Mutating a nanobody against a molybdopterin synthase sulfur carrier

The surface this nanobody covers is a patch of strands and neighbouring loops, with exposed leucine and phenylalanine side chains and some basic residues. It belongs to the target, the molybdopterin synthase sulfur carrier subunit from Planctomycetota. All structures and changes in binding described here come from computation, not measurement.

Target sequence: MSLPTITIELFGMPRARAGVRELVVSAATVGDALAEVIAKCPTLANVVNADGGLAPQYLLSLDGKRFVSDVSQPLQPGDRLLLLSSDAGG

Starting nanobody: QVQLVESGGGSVQAGGSLRLSCAASGRTSGILLTAWFRQAPGKERENVAVIKTRDGATYYAESVKGRFTISRDNAKNTVYLQMNSLKPEDTAVYYCAALVLLDGDYDPGTLYMYWGQGTQVTVSS

A model of the two together, with the target as the first chain:
């Protein structure tokens, strides 16, 4: 069985902590992708909560088209997840 | 940098309609998309609709498809959410958000979300 190849683009604080602009991972769901991100970049451990969900200071955008927060969300080969700080100015 | 002000919330009976507005001001030229989120008591904030600034492409959550329409008036820097056939399950605080590219030579590709303060929508049966 093969898992989808997913690109995680990093912006803001995630980019600064990881030191790279993107990561390529193999993951079938959003939650698996986040786990792979942390495995590759332990400095990003605060991206997930204790329950494995996306921490509230971050957002994920699928292809820059919509936002996803459900860790069970399926991914397709070639999907791009944008990992963003949810820095709400005021 | 970017300020967002929501309006149009209120109370309505099931089956009714409301139109929310999100007026953007400040450095609006970097807005890549505008989105509506909602948060019901005890639930996580969820994305309801998105409109992309450049080409007007839209996205809707499955729970609102066919009932809600997002649109943009570029001349007024205002995004609307037309909510028809409202259900009690639509009761929530609705937030406007903008994904903004703050791209400079020194820190290219920086994306930020800016949020409004929210407007309450209450749908009674």
């Amino acid at each position: 069985m093969s898992l989808p190849t997913i690109t995680i683009e990093l912006f803001g604080m995630p980019r600064a902590r990881a030191g790279v602009r993107e990561l390529v991972v193999s993951a079938a769901t959003v939650g698996d992708a986040l786990a792979e991100v942390i495995a590759k970049c332990p400095t990003l451990a605060n991206v997930v909560n204790a329950d494995g969900g996306l921490a509230p200071q971050y957002l994920l955008s699928l292809d820059g088209k919509r936002f996803v927060s459900d860790v069970s969300q399926p991914l397709q080969p070639g999907d791009r997840l944008l990992l963003l700080s949810s820095d709400a100015g005021g | 940098q970017v300020q967002l002000v929501e309006s149009g919330g209120g109370s309505v009976q099931a089956g009714g309609s409301l139109r929310l507005s999100c007026a953007a001001s400040g450095r609006t030229s970097g807005i890549l998309l505008t989105a509506w989120f909602r948060q019901a008591p005890g639930k996580e904030r969820e994305n309801v609709a998105v409109i992309k600034t450049r080409d007007g492409a839209t996205y809707y959550a499955e729970s609102v498809k066919g009932r809600f329409t997002i649109s943009r008036d570029n001349a007024k820097n205002t995004v609307y959410l037309q909510m028809n056939s409202l259900k009690p399950e639509d009761t929530a605080v609705y937030y406007c958000a903008a994904l903004v590219l703050l791209d400079g030579d020194y820190d290219p590709g920086t994306l930020y979300m800016y949020w409004g303060q929210g407007t309450q929508v209450t749908v009674s049966s």

Numbering runs sequentially along each chain, with no antibody scheme. Residues are the binder's unless assigned to the target, and the starting nanobody is the first working design.

1. The first design has asparagine in place of Asp107, a CDR3 residue with no steady target contact. Which is predicted to bind more tightly, this variant or the working design? The working design. The variant cannot be placed reliably on the target, and the contacts do not explain why.

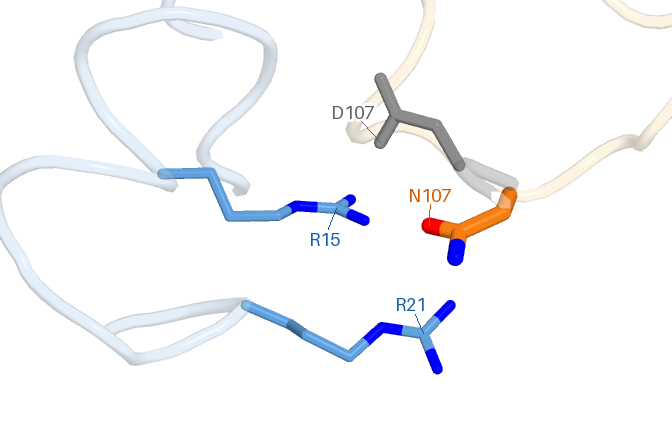
Asparagine (orange) in place of Asp107 (gray), laid onto the earlier pose, with target Arg15 and Arg21 (blue). Throughout, dashed lines are the polar contacts of just the one model drawn; the discussion ignores those that don't recur across predictions.

2. Leu33 in CDR1 rests against target Phe67. Is valine in place of Leu33 harmful or helpful? Harmful, by prediction, and no dependable binding geometry emerges. Valine is shorter and may fail to reach the aromatic ring, so leucine stays.

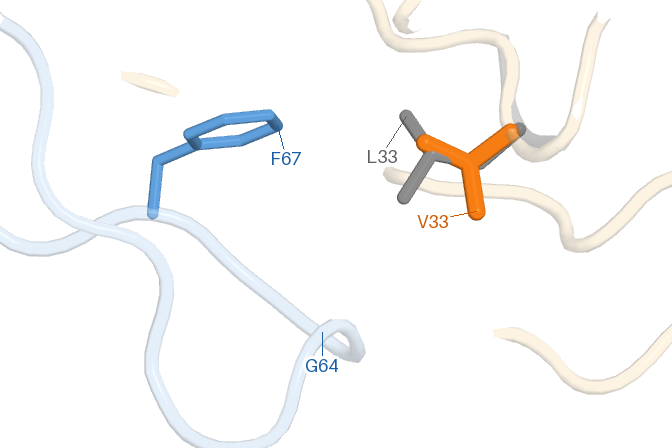
Valine in place of Leu33, laid onto the earlier pose, with target Gly64 and Phe67.

3. This design has aspartate in place of Ala35, phenylalanine in place of Leu99 and valine in place of Leu111. Ala35 in CDR1 grazes target Phe67, both CDR3 leucines meet target Leu84, and Leu111 also meets target Phe11. Can the set be regarded as beneficial? No, it is predicted to be detrimental, with an uncertain pose. Adding charge and reshaping side chains may disturb a hydrophobic patch, but no one mutation can be blamed.

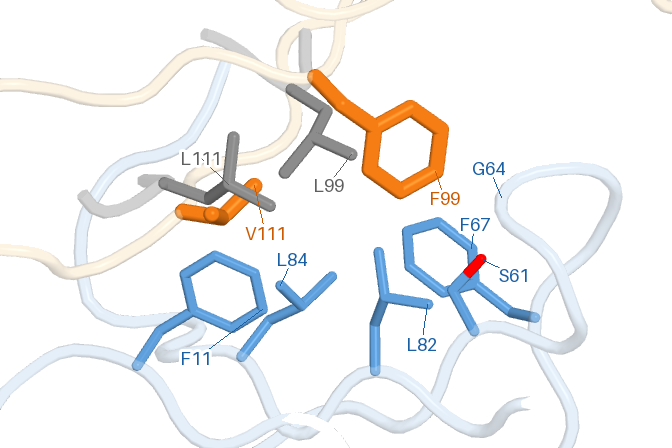
Valine in place of Leu111 and phenylalanine in place of Leu99, with target Phe11, Phe67, Leu82 and Leu84.

4. Lys52 in CDR2 brushes target Gly64 and Lys65. With threonine in place of Lys52, is binding expected to be worse? No, far better, and this becomes the working design. Threonine touches the same residues just as lightly, so contacts do not explain the gain. Removing a positive charge near target Lys65 may relieve repulsion.

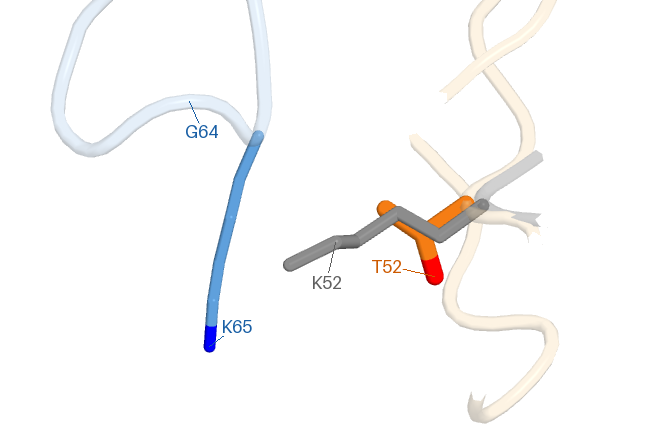
Threonine in place of Lys52, with target Gly64 and Lys65.

5. Leu111 now leans on target Phe11. Compare glycine in place of Leu111 with the working design: which is modelled to bind more tightly? The working design. Glycine scarcely reaches that ring, and the missing side chain probably costs hydrophobic packing.

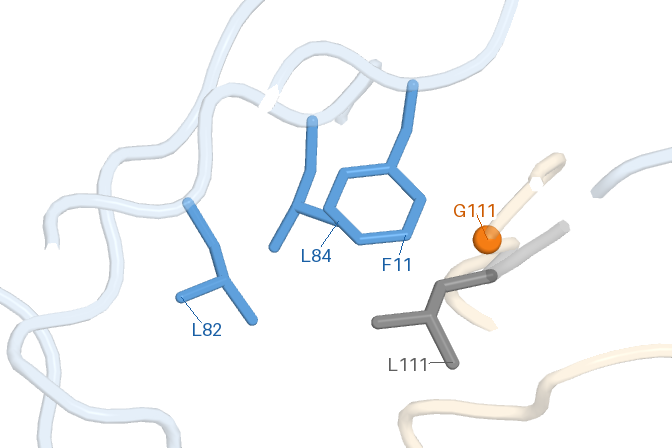
Glycine in place of Leu111, with target Phe11, Leu82 and Leu84.

6. Next come phenylalanine in place of Leu99, leucine in place of Gly109 and phenylalanine in place of Leu111. Leu99 meets target Leu84, Gly109 skims target Phe11 and Arg15, and Leu111 lies against target Phe11. Is the combination harmful or helpful? Very harmful, the prediction says, and it leaves no convincing pose. Three larger side chains may crowd CDR3, though their effects are not separated here.

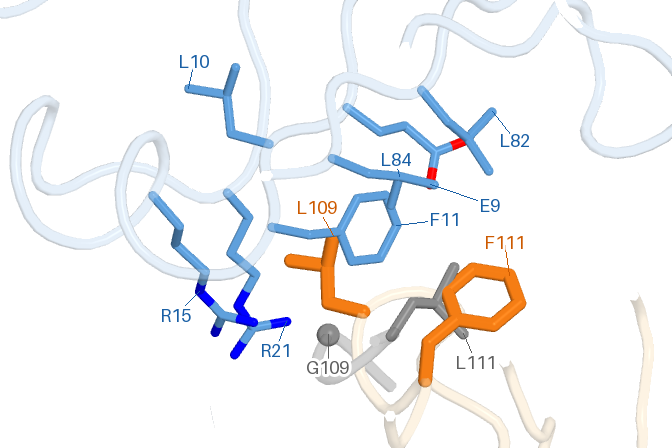
Phenylalanine in place of Leu111 and leucine in place of Gly109, with target Phe11, Arg15 and Leu84.

7. Take serine in place of Gly30, lysine in place of Thr52 and aspartate in place of Tyr106. Thr52 lightly touches target Gly64 and Lys65, while the others make no steady contact. Can these mutations be counted as beneficial? No, they are computed to be strongly detrimental, and the pose is unresolved. Restoring lysine plausibly undoes the gain of design 4, although the other two may contribute.

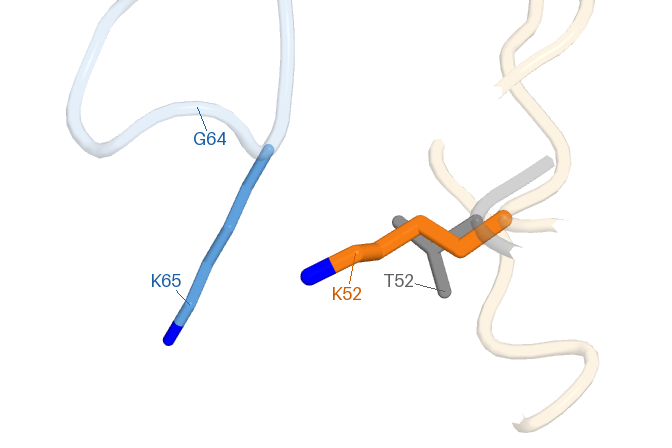
Lysine in place of Thr52, with target Gly64 and Lys65.

8. Now phenylalanine in place of Leu111, which contacts target Phe11, comes alone. Is this variant expected to bind worse? Yes, far worse, with no trustworthy placement. A rigid ring probably fits poorly where leucine sits, which could also account for design 6.

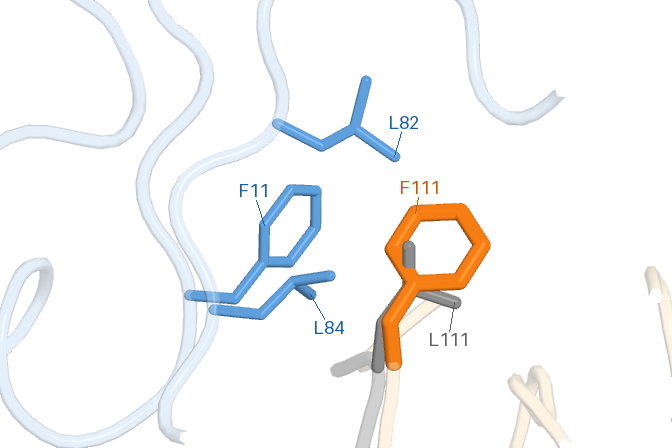
Phenylalanine in place of Leu111, with target Phe11, Leu82 and Leu84.

9. Thr110 in CDR3 only grazes target Phe11 and Arg15. Which is predicted to bind more tightly, the working design or one with aspartate in place of Thr110? The aspartate variant, which is carried forward. Asp110 hydrogen-bonds to the backbone of target Gly12 and lies against target Arg15, while the Pro108 backbone gains a hydrogen bond to target Arg21. A compact polar residue seems to help the loop settle along this basic edge.

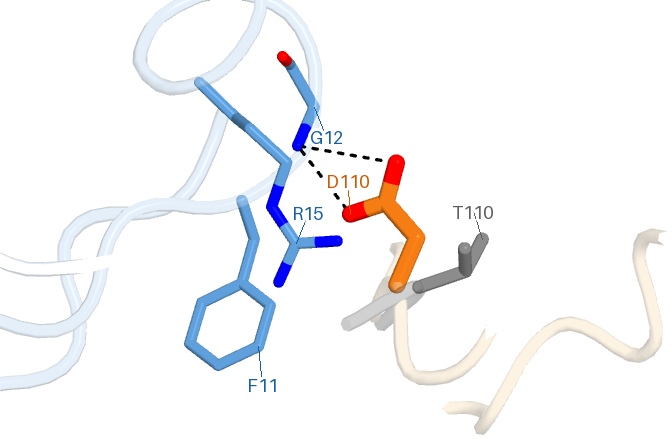
Aspartate in place of Thr110, with target Phe11, Gly12 and Arg15.

10. Tyr112 in CDR3 rests on target Ala88. Is glutamate in place of Tyr112 harmful or helpful? Severely harmful in the model, which finds no reliable pose. Losing the ring may remove packing or loop support, and nearby target Asp87 may repel the new charge.

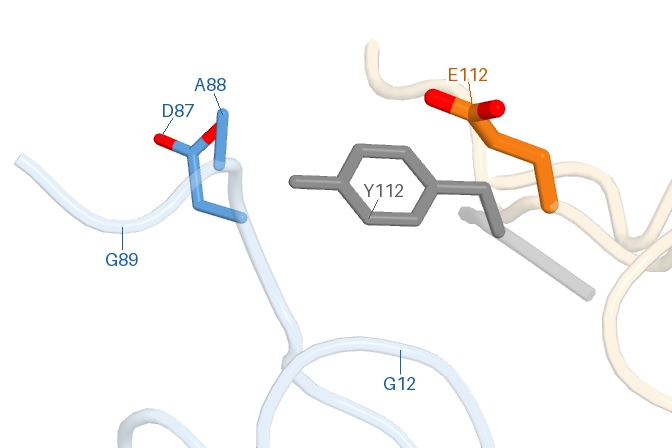
Glutamate in place of Tyr112, with target Gly12, Asp87, Ala88 and Gly89.

11. This design has serine in place of Gly30, glutamine in place of Thr52 and asparagine in place of Asp107. Gly30 has no steady contact, Thr52 brushes target Gly64, and Asp107 now forms salt bridges with target Arg15 and Arg21. Can the set be regarded as beneficial? Yes, predicted binding improves, and all three join the working design. Gln52 hydrogen-bonds to the backbone of target Gly64, Asn107 hydrogen-bonds to both arginines, and Ser30 still has no steady partner. Framework Asn47 regains a hydrogen bond it made at the start, to the backbone of target Phe67. Glutamine's longer reach may help, but no mutation is isolated. Asn107, unfavorable in design 1, may be tolerated here or simply outweighed.

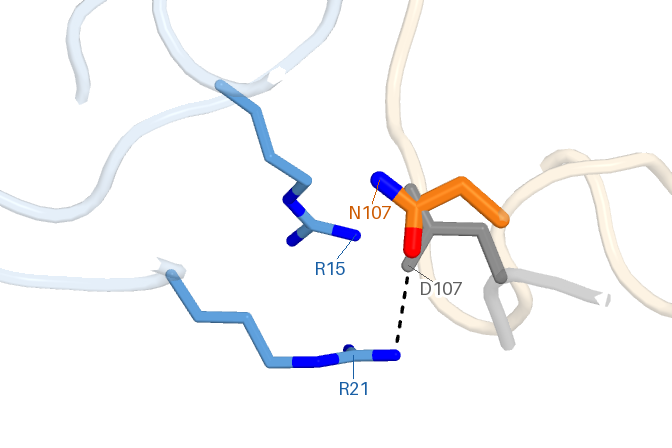
Asparagine in place of Asp107, with target Arg15 and Arg21.

12. Tyr59 in CDR2 lies along target Arg66. With glutamate in place of Tyr59, is binding expected to be worse? Yes, worse. Glutamate still contacts the arginine and Phe37 gains contact with target Leu59, but Asn47 loses its hydrogen bond. A broad ring may suit this arginine better than an opposite charge does.

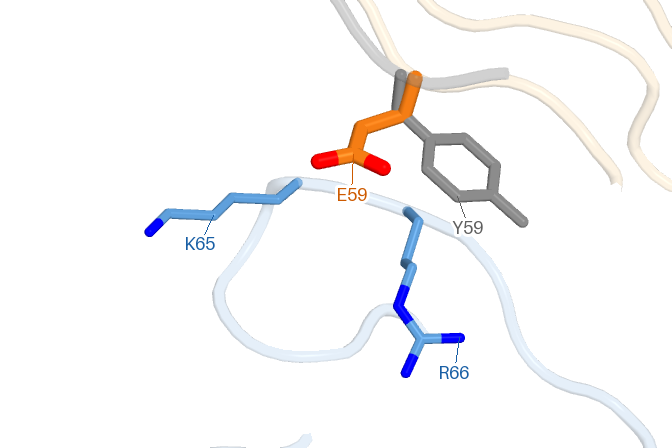
Glutamate in place of Tyr59, with target Lys65 and Arg66.

13. Asp110 hydrogen-bonds to the backbone of target Gly12. Compare proline in place of Asp110 with the working design: which is computed to bind more tightly? The working design. Proline makes no lasting contact, and Leu111 loses its packing against target Leu84, suggesting that the constrained backbone shifts the loop.

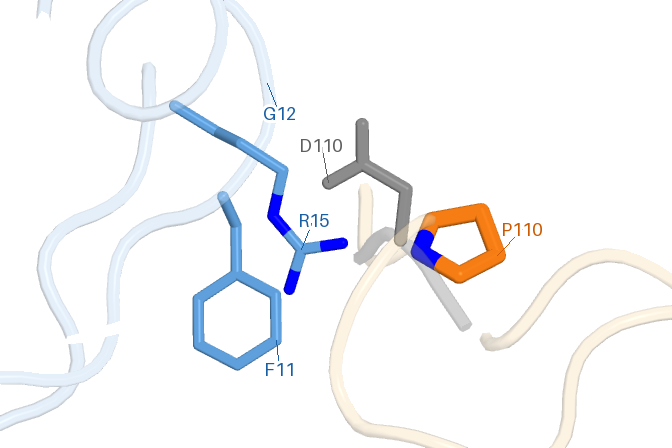
Proline in place of Asp110, with target Phe11, Gly12 and Arg15.

14. Leu111 nestles against target Phe11 and Leu84. Is tyrosine in place of Leu111 harmful or helpful? Very harmful, as modelled, and the pose is uncertain. As with phenylalanine, an aromatic side chain seems too bulky here.

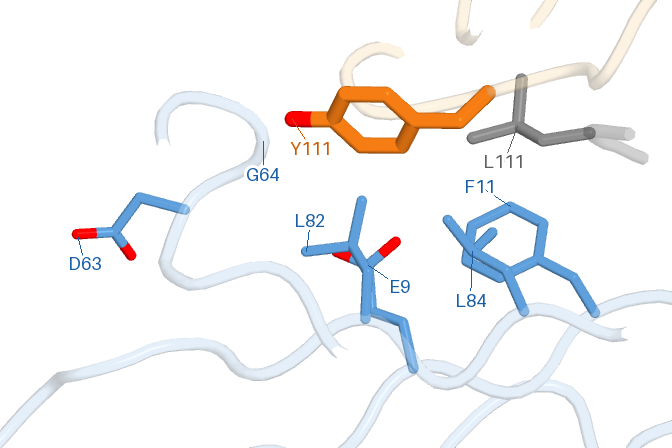
Tyrosine in place of Leu111, with target Phe11, Leu82 and Leu84.

15. Can serine in place of Asp110, the hydrogen-bond partner of target Gly12, be regarded as beneficial? No, it is predicted to make little difference, and aspartate stays. Serine merely brushes target Phe11, so neither that bond nor the negative charge appears essential. Being small and polar, without threonine's branching near the backbone, may be enough.

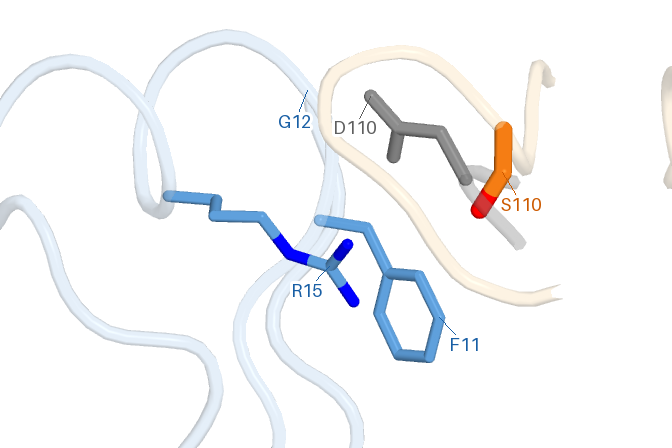
Serine in place of Asp110, with target Phe11, Gly12 and Arg15.

16. Phenylalanine in place of Asp110 changes the same partner of target Gly12. Is this variant expected to bind worse? Yes, worse. The ring finds no stable contact, even with target Phe11 nearby, probably because this position offers no pocket for it.

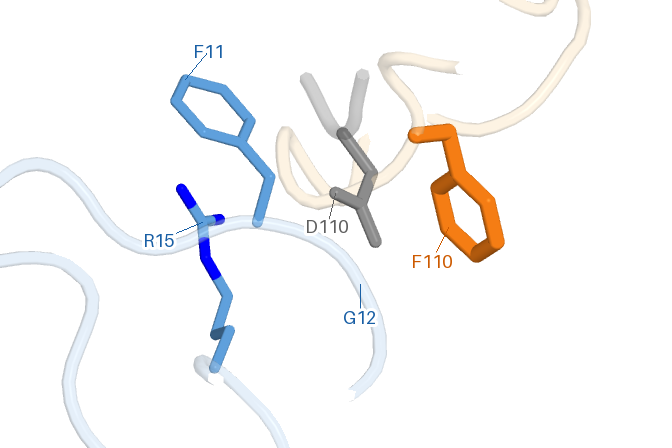
Phenylalanine in place of Asp110, with target Phe11, Gly12 and Arg15.

17. Consider alanine in place of Val50, alanine in place of Pro108 and phenylalanine in place of Tyr114. Val50 in CDR2 presses on target Phe67. In CDR3, the Pro108 backbone hydrogen-bonds to target Arg21 and Tyr114 skims target Gly89. Which is predicted to bind more tightly, this variant or the working design? The working design, by far. Ala108 keeps the backbone bond, but Ala50 only grazes target Lys65, Phe114 has no steady contact, and Trp115 loses touch with target Leu59. Lost hydrophobic packing is a likely cause, though the mutations are not tested separately.

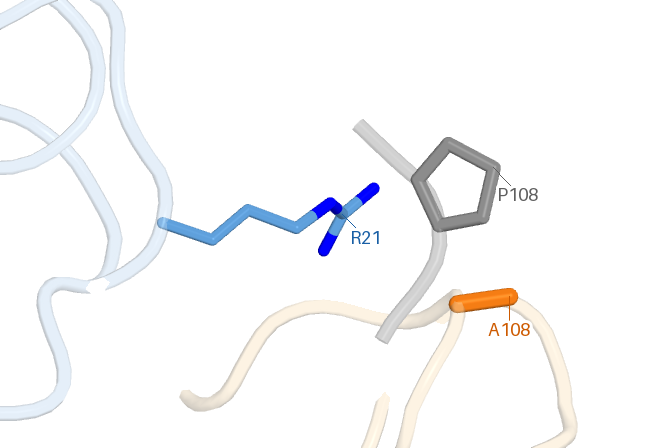
Alanine in place of Pro108, with the old binder laid onto the new pose beside target Arg21.

18. Leu99 sits against target Leu84. Is valine in place of Leu99 harmful or helpful? Very harmful, by prediction, with no credible pose. Valine is shorter and branches closer to the backbone, so leucine's particular reach and shape probably matter.

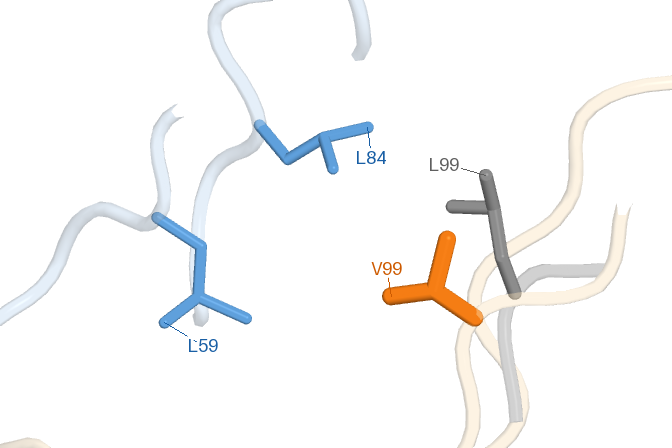
Valine in place of Leu99, with target Leu59 and Leu84.

The best overall is design 11, which carries Ser30, Gln52, Asn107 and Asp110. It is predicted to bind far better than the starting nanobody, and its interface is modelled with confidence.

Final sequence: QVQLVESGGGSVQAGGSLRLSCAASGRTSSILLTAWFRQAPGKERENVAVIQTRDGATYYAESVKGRFTISRDNAKNTVYLQMNSLKPEDTAVYYCAALVLLDGDYNPGDLYMYWGQGTQVTVSS

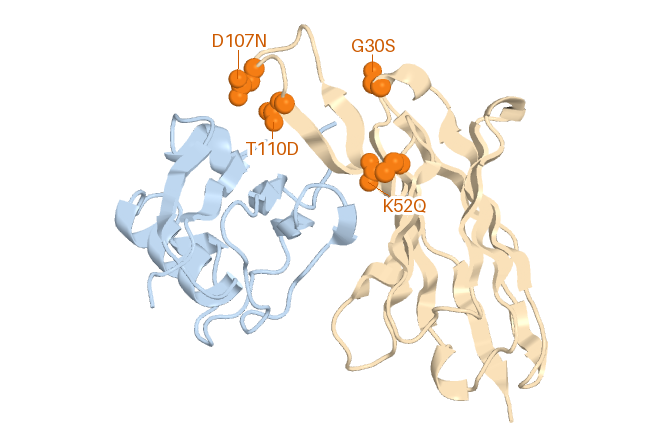
The final complex, with the target pale blue, the binder pale orange and the side chains that differ from the start as orange spheres.

The predictions favor a closely fitted hydrophobic centre. Leu33, Phe37, Asn47, Val50 and Met113 surround target Phe67, Met113 and Trp115 cover target Leu59, and Leu99 and Leu111 meet target Leu84, with Leu111 also reaching target Phe11. Leucine is preferred to every replacement tried at 33, 99 and 111, and tyrosine to glutamate at 59 and 112.

Around that centre, they favor an uncharged polar residue at 52, near target Gly64 and Lys65, and aspartate or serine at 110, near target Gly12. Asn107 and the Pro108 backbone engage the target's arginines in the model, although asparagine shows no benefit on its own. They argue against lysine at 52, aromatic rings at 111, proline or phenylalanine at 110, and shortening the central leucines.